# Designing a nanobody against SpoVG

The target was a septation protein of the SpoVG family from Pygmaiobacter massiliensis.

Target sequence: MNFKVLEFQRLNTKGTCKALATVQFEGCLLVEGIKLLKLPSGYRLSMPTRKAADCYHEIVKITAPEVSKSLRRTLIEEYEEKGEHHAARPI

Starting nanobody, numbered sequentially along the chain: DVQLVESGGGVVQPGGSLRLSCVASGYTFSDFLMGWYRQAPGKEREKVAHILDERYITYADSAKGRFTISRDESKNTVYLQMNSLRPEDTAAYYCRARDYNTNRDYWGQGTLVTVSS

Computed backbone of the complex, before any changes:
Amino acid sequence: MNFKVLEFQRLNTKGTCKALATVQFEGCLLVEGIKLLKLPSGYRLSMPTRKAADCYHEIVKITAPEVSKSLRRTLIEEYEEKGEHHAARPI
Amino acid sequence: DVQLVESGGGVVQPGGSLRLSCVASGYTFSDFLMGWYRQAPGKEREKVAHILDERYITYADSAKGRFTISRDESKNTVYLQMNSLRPEDTAAYYCRARDYNTNRDYWGQGTLVTVSS
């Protein structure tokens, strides 16, 4: 499954949520509000939720583990990149 | 390799308009997200607008209603039309291309916009 990270916003907070992303899947499905969490156990993805009674439920689920793992890896790489790419410099 | 060259910056009075251009070379168009970013002195670089195609265009809140991003594939050029300019729009403006085949970002050298009386 192909995906594109169209928006990525670092959150300058002390909480566990470190970034928000908008991701397009297969060129046809846009999912906003994907969160990158940093916990003591490592990084995790959190999908968009809705409130139901006293708890929050994810309303989008990635059921293929390889897709979830690949997306998480991509968002971690995006979050941890610090340098700016300068004009006309080869990468 | 992708190369991006911005132009169109300059000095303008408040309320004025400028159009920025970003000409791309070495660019294979179908998998690129194009965008404009800006950086004022002493501040972090921030998004102004993104364009993937005519169906995906987004703006930062500060740009909505005043700026318009567009793309001319025949000229391999991305534009930013800036209207109703304010002193806080003063910044270096950078063109960005995100290549989804490699997950690399390419940046232009920047063009300076100064809004002052």
């Amino acid at each position: 499954m192909n995906f594109k990270v169209l928006e990525f916003q670092r959150l300058n907070t002390k909480g566990t949520c470190k970034a928000l992303a908008t991701v397009q899947f297969e060129g046809c499905l846009l999912v906003e509000g994907i969160k990158l969490l940093k916990l003591p156990s490592g990084y995790r993805l959190s999908m968009p939720t809705r409130k139901a009674a006293d708890c929050y439920h994810e309303i989008v689920k990635i059921t293929a583990p390889e897709v979830s793992k690949s997306l998480r890896r991509t968002l971690i790489e995006e979050y941890e990149e610090k340098g700016e790419h300068h004009a006309a410099r080869p990468i | 390799d992708v190369q991006l060259v911005e132009s169109g910056g300059g000095v303008v009075q408040p309320g004025g308009s400028l159009r920025l251009s970003c000409v791309a070379s070495g660019y294979t168009f179908s998998d690129f997200l194009m965008g404009w970013y800006r950086q004022a002195p002493g501040k972090e670089r921030e998004k102004v607008a993104h364009i993937l195609d005519e169906r995906y265009i987004t703006y930062a809140d500060s740009a909505k209603g005043r700026f318009t991003i567009s793309r001319d594939e025949s000229k391999n050029t991305v534009y930013l039309q800036m209207n109703s300019l304010r002193p806080e729009d003063t910044a270096a403006y950078y063109c960005r291309a995100r290549d989804y085949n490699t997950n690399r970002d390419y940046w232009g050298q920047g063009t300076l916009v100064t809004v002052s009386s």

All structures and binding effects described here were computed, and only experiments could confirm them.

## The CDR3 and CDR1 loops

The first candidate carried N103R in CDR3, where Asn103 had no stable contact with the target. Predicted binding was weaker, and the starting design was retained. The variant could not be placed on the target with confidence, leaving no reliable contacts to explain the decline.

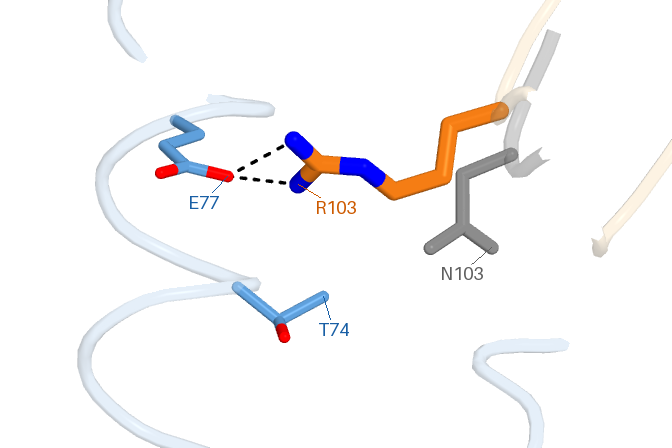
N103R near target Thr74 and Glu77, with the old side chain in gray, the new one in orange and target residues in blue. The close-ups each come from a single predicted structure, whose polar contacts are dashed; only those that persist from model to model count as bonds in the text.

In CDR1, S30P replaced a serine that only grazed target Lys4. This candidate ranked higher and became the best design so far. Pro30 made no lasting target contact, but the nanobody shifted its position. Proline restricts the backbone, so it may have helped by shaping the loop, although the contacts did not establish this.

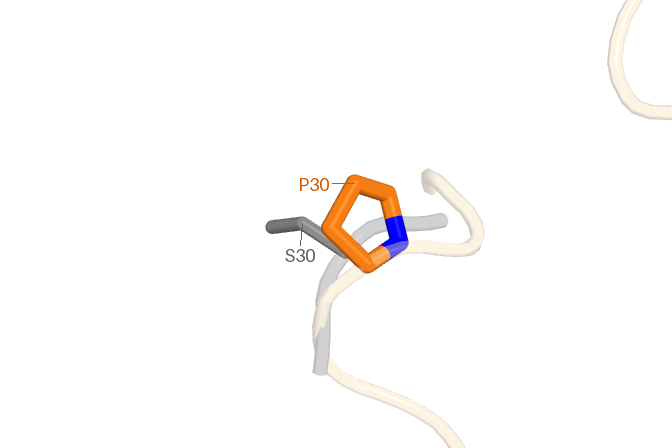
S30P, with no target residue close enough to be drawn.

N103R was then tested with Pro30 in place, where Asn103 lightly brushed target Thr74. The result was a poorer predicted binder, and the substitution was dropped. Arg103 found no consistent partner, so its added length and charge apparently offered nothing in this pose.

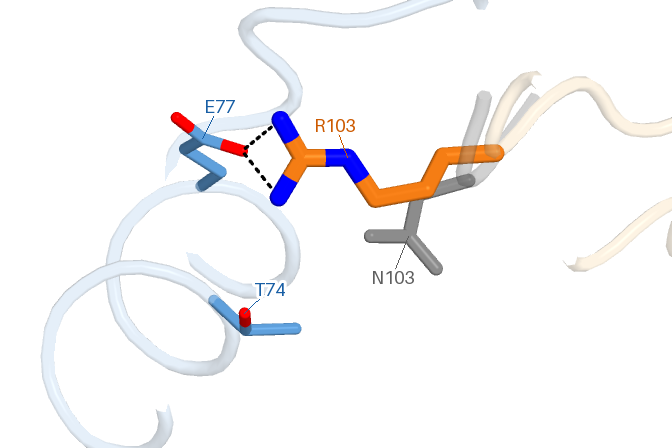
N103R beside target Thr74 and Glu77.

D105N removed a negative charge from CDR3. Asp105 had no stable target contact at this stage, though in the starting design it had lain near the like charge of target Glu78. Predicted affinity was higher, and Asn105 was carried forward with Pro30.

The pose shifted, and Asn105 hydrogen-bonded to target Glu78 and Glu84, packed against Glu84, and formed backbone-to-backbone hydrogen bonds with Gly83 and His85. Elsewhere in the nanobody, Arg96 gained a salt bridge to target Glu78, Tyr106 packed against target His85, and Trp107 hydrogen-bonded to target Glu84, while Leu52 lost contact with target Leu6. Asparagine resembles aspartate in size but is neutral and donates hydrogen bonds, which probably let the loop settle against this acidic patch.

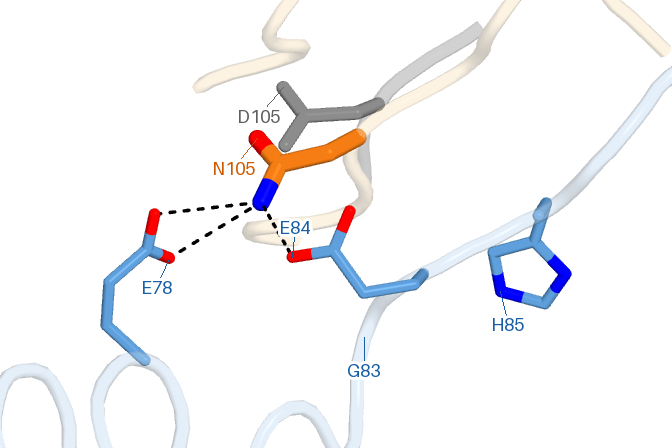
D105N with target Glu78, Gly83, Glu84 and His85.

## The target strand around Leu6 and Glu7

L33V shortened a CDR1 leucine that packed against target Leu6. The candidate was far inferior by the score, so Leu33 stayed. No dependable pose emerged. Valine is also hydrophobic, but it is shorter and branches next to the backbone, and either feature could have spoiled the fit.

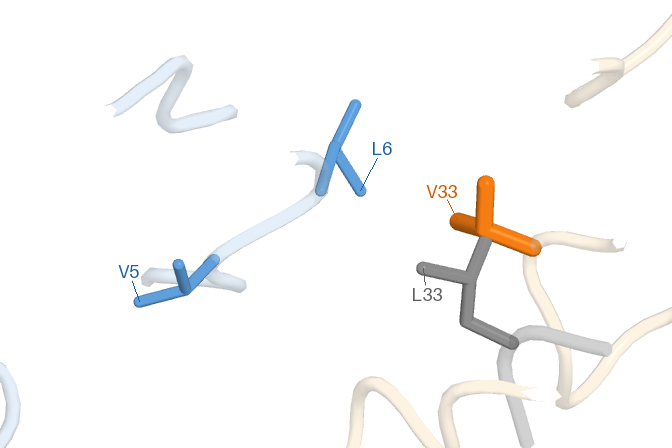
L33V near target Val5 and Leu6.

In CDR2, Y56L replaced a tyrosine that lay against target Leu6, Glu7 and Leu30 and hydrogen-bonded to Glu7. Predicted binding was much weaker, and the substitution was rejected. The variant had no credible position on the target. Leucine kept the hydrophobic character but lacked the flat ring and hydroxyl, which suggested that hydrophobicity alone was insufficient.

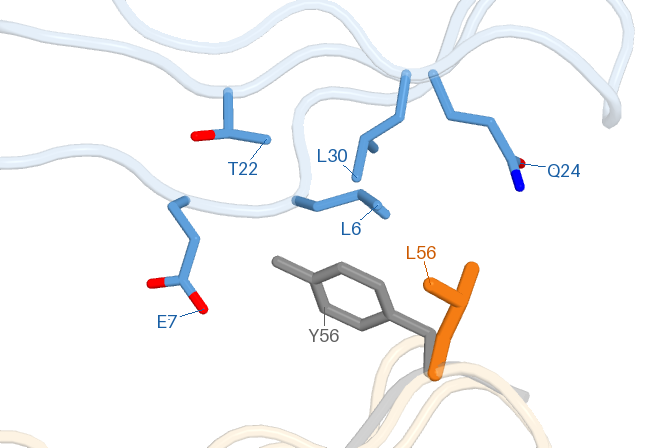
Y56L with target Leu6, Glu7, Thr22, Gln24 and Leu30.

Y56R exchanged the same tyrosine, with its packing and its bond to target Glu7, for a positively charged residue. This candidate ranked far below the best design so far and was discarded. Its placement was also uncertain. Arginine could in principle pair with Glu7, but a flexible, charged chain was probably a poor cover for the neighboring target leucines.

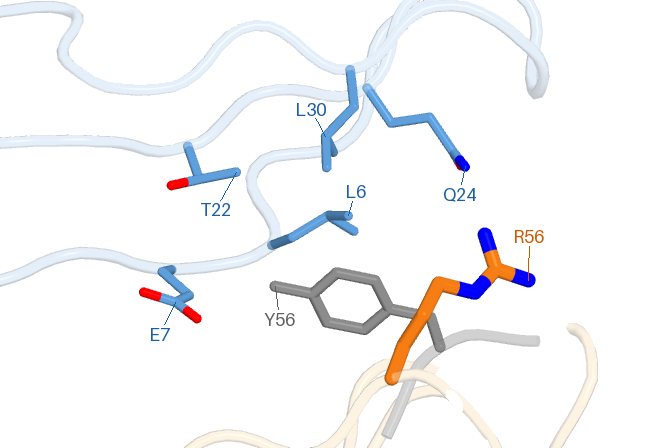
Y56R with target Leu6, Glu7, Thr22, Gln24 and Leu30.

L33I replaced the leucine touching target Leu6 with its isomer. Predicted affinity was much lower, and leucine was again retained. The model settled on no reliable complex. Isoleucine matches leucine in size but shares valine's branching at the beta carbon, so the two results together pointed to shape as the likely requirement.

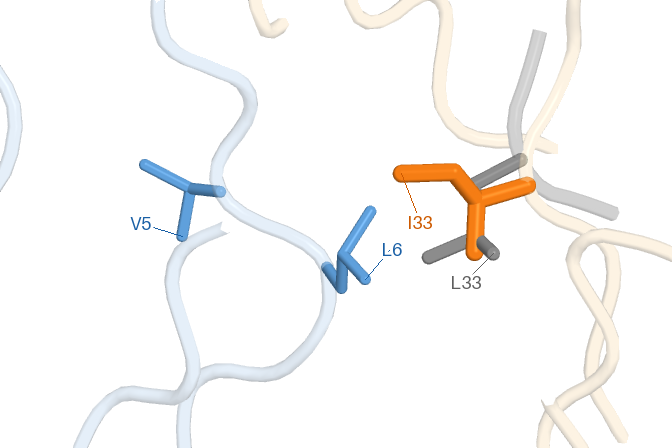
L33I near target Val5 and Leu6.

## CDR3 along the target helix and His85

R104S put a small polar residue in place of a CDR3 arginine that rested against target His85. It produced a better predicted binder, and Ser104 joined Pro30 and Asn105 in the best design so far. The serine formed a hydrogen bond to His85. That bond may have helped, as may the removal of a long, charged side chain beside the histidine.

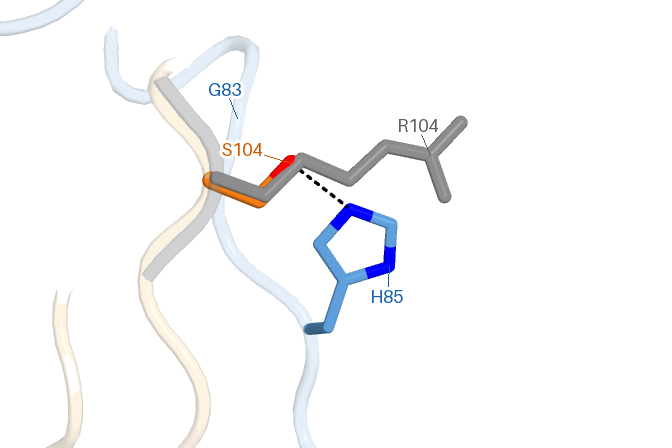
R104S beside target Gly83 and His85.

R98A truncated a CDR3 arginine that formed a salt bridge with Glu78 on the target helix. Predicted binding was far weaker, so Arg98 was kept. The alanine variant gave no trustworthy pose. The salt bridge was probably an important anchor, one that the nanobody's Arg96 could not replace despite pairing with the same glutamate.

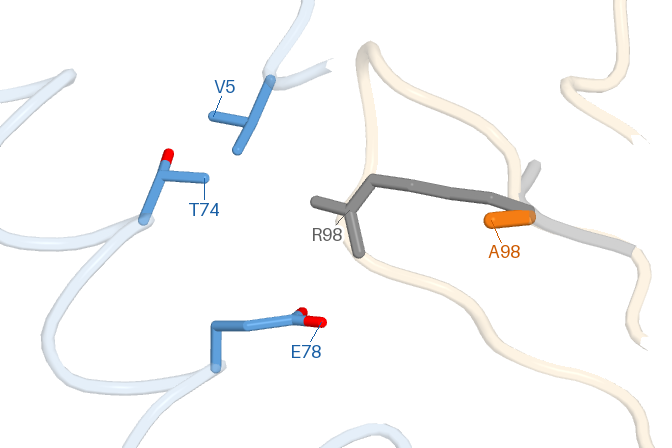
R98A, laid onto the earlier design's pose, with target Val5, Thr74 and Glu78.

N103I introduced a hydrophobic side chain where the asparagine now just skimmed target Thr74 and Gly83. The candidate ranked much lower and was set aside. Ile103 packed against target Thr74 and Glu77, and the nanobody's Arg98 gained a hydrogen bond to the backbone of target Val5. However, its Tyr100 lost both packing and a backbone hydrogen bond with Val5, and its Arg96 lost the salt bridge to target Glu78. The new contacts seemed to cost more valuable ones.

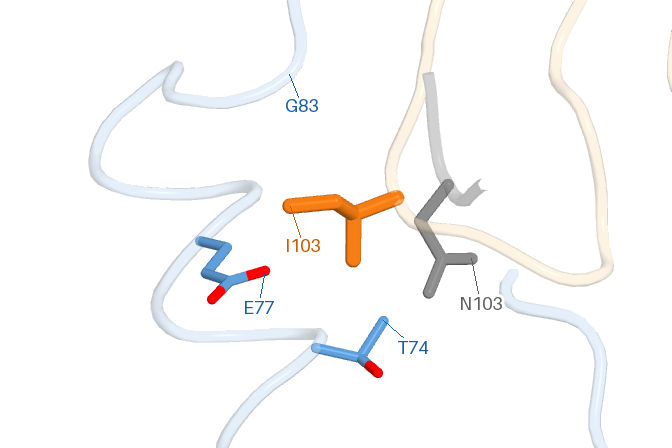
N103I with target Thr74, Glu77 and Gly83.

N105D restored the original aspartate, replacing the asparagine that linked CDR3 to target Glu78, Gly83, Glu84 and His85. This was a much poorer predicted binder, and Asn105 remained. The pose moved, leaving Asp105 in only marginal contact with target His85 and His86. The nanobody's Tyr100 gained packing against target Leu6, but its Arg96 separated from target Glu78, and its Ser104 and Tyr106 lost their contacts with target His85. The reversal supported the inference that the two glutamates repelled a negative charge here.

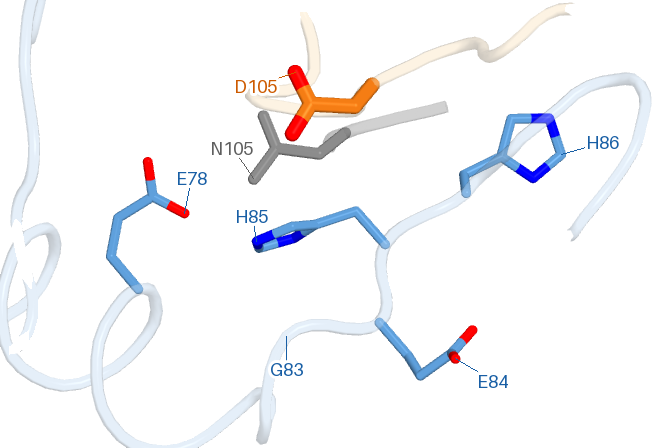
N105D with target Glu78, Gly83, Glu84, His85 and His86.

## Side chains in CDR2 and CDR3

Y56S kept a hydroxyl but removed the ring that covered target Leu6, Glu7 and Leu30. Predicted affinity fell steeply, and the tyrosine stayed. Ser56 made no sustained target contact, and the nanobody's His50 also lost its hydrogen bond to target Glu7. The ring probably both supplied packing and carried the hydroxyl far enough to reach the glutamate.

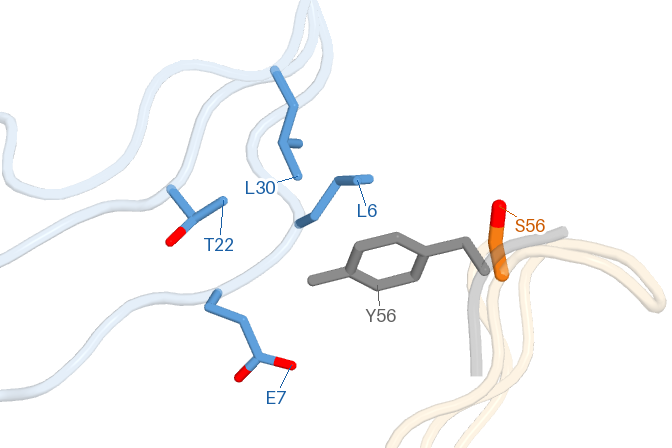
Y56S with target Leu6, Glu7, Thr22 and Leu30.

N103W placed a large aromatic group where Asn103 made only glancing contact with target Thr74 and Gly83. The candidate was inferior by the score and was not adopted. Trp103 packed against target Phe3, Lys4, Val5 and Thr74. These contacts did not account for the decline, but they showed that touching more of the target need not improve a design.

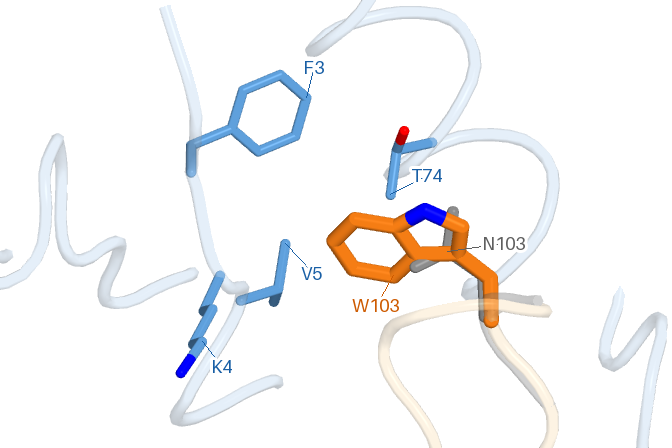
N103W with target Phe3, Lys4, Val5 and Thr74.

Y56G removed the entire side chain that packed on target Leu6, Glu7 and Leu30 and bonded to Glu7. The variant ranked far lower and was rejected. No convincing pose was found. As with leucine, arginine and serine, the likely problem was the loss of tyrosine's combination of a broad ring and a well-placed hydroxyl.

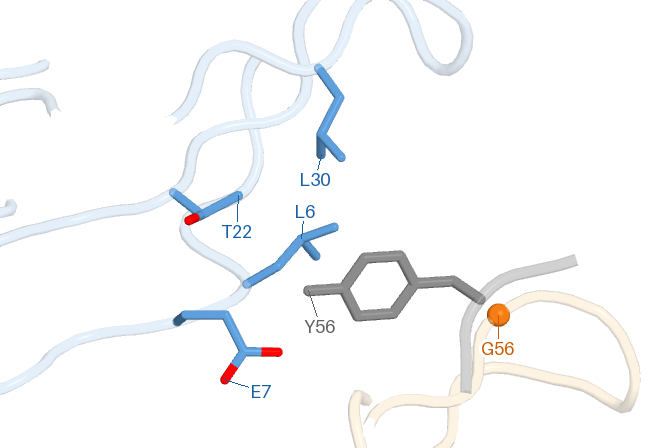
Y56G, laid onto the earlier design's pose, with target Leu6, Glu7, Thr22 and Leu30.

N103R was revisited with Ser104 and Asn105 present, again replacing an asparagine at the fringe of target Thr74 and Gly83. Predicted binding was essentially unchanged, and Asn103 was retained. Arg103 packed against target Thr74 and formed a salt bridge with Glu77, but also approached the positive charge of Arg73. The nanobody's Gln109 gained a backbone-to-backbone hydrogen bond with target Ile91. Attraction and repulsion may have cancelled, and the contrast with the earlier arginine candidates suggested that the effect depended on the surrounding loop.

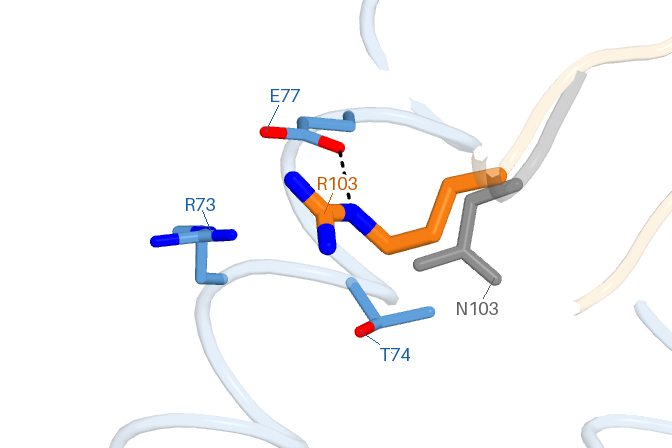
N103R with target Arg73, Thr74 and Glu77.

S104N replaced the serine hydrogen-bonded to target His85 with a slightly larger polar residue. The candidate ranked about level with the best design so far, which kept its serine. Asn104 packed against His85 without the hydrogen bond. That bond therefore appeared dispensable, and a compact, neutral side chain may have been the real advantage over arginine.

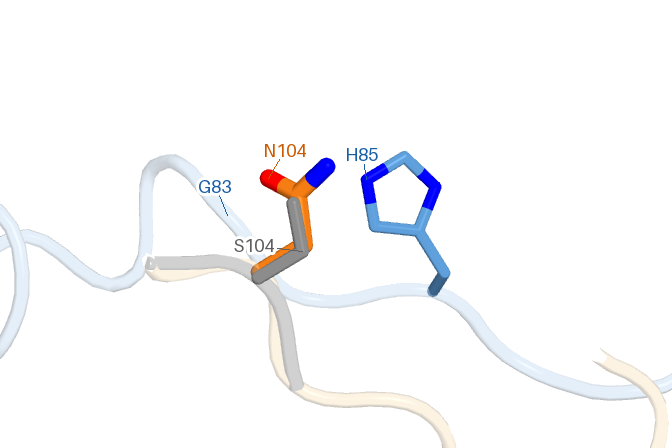
S104N beside target Gly83 and His85.

## The interface as a whole

The best design overall carried S30P + R104S + D105N. It ranked far higher than the starting nanobody, and its interface was predicted with confidence.

Final sequence: DVQLVESGGGVVQPGGSLRLSCVASGYTFPDFLMGWYRQAPGKEREKVAHILDERYITYADSAKGRFTISRDESKNTVYLQMNSLRPEDTAAYYCRARDYNTNSNYWGQGTLVTVSS

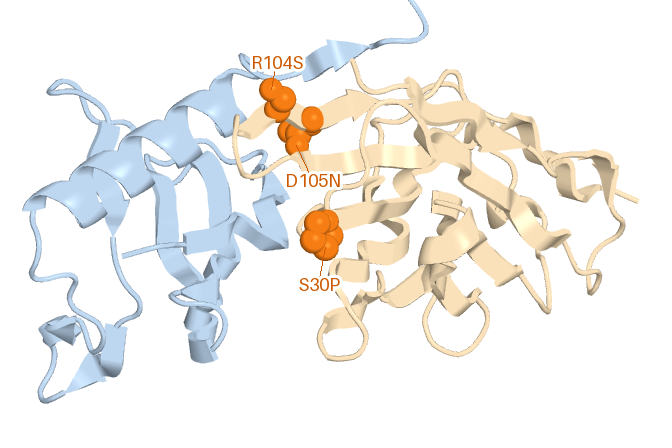
The final complex, with the target in pale blue, the nanobody in pale orange and the side chains that differed from the start as orange spheres.

Along the target strand from Lys4 to Glu7, the predictions favored precisely shaped hydrophobic contacts bordered by polar partners. Target Leu6 called for leucine at nanobody position 33 and tyrosine at 56, which also reached target Glu7 and Leu30. The nanobody's Lys47, His50 and Thr58 engaged Glu7 as well, its Asp31 paired with target Lys4, and its Tyr100 lay against target Lys4 and Val5, although these positions were never varied.

Around target Glu78 and Gly83 to His86, the predictions favored positive charges and neutral hydrogen-bond donors. Nanobody Arg98 and Arg96 paired with Glu78, Asn105 tied the helix to the following segment, and Tyr106 and Trp107 lay along the histidines. Position 104 suited a compact polar residue, while proline at 30 appeared to help indirectly.

The changes to avoid, by these predictions, were a negative charge at nanobody position 105, beta branching at 33, and the loss of Tyr56 or Arg98. Larger or more hydrophobic residues at 103 brought no net benefit, even when they added contacts.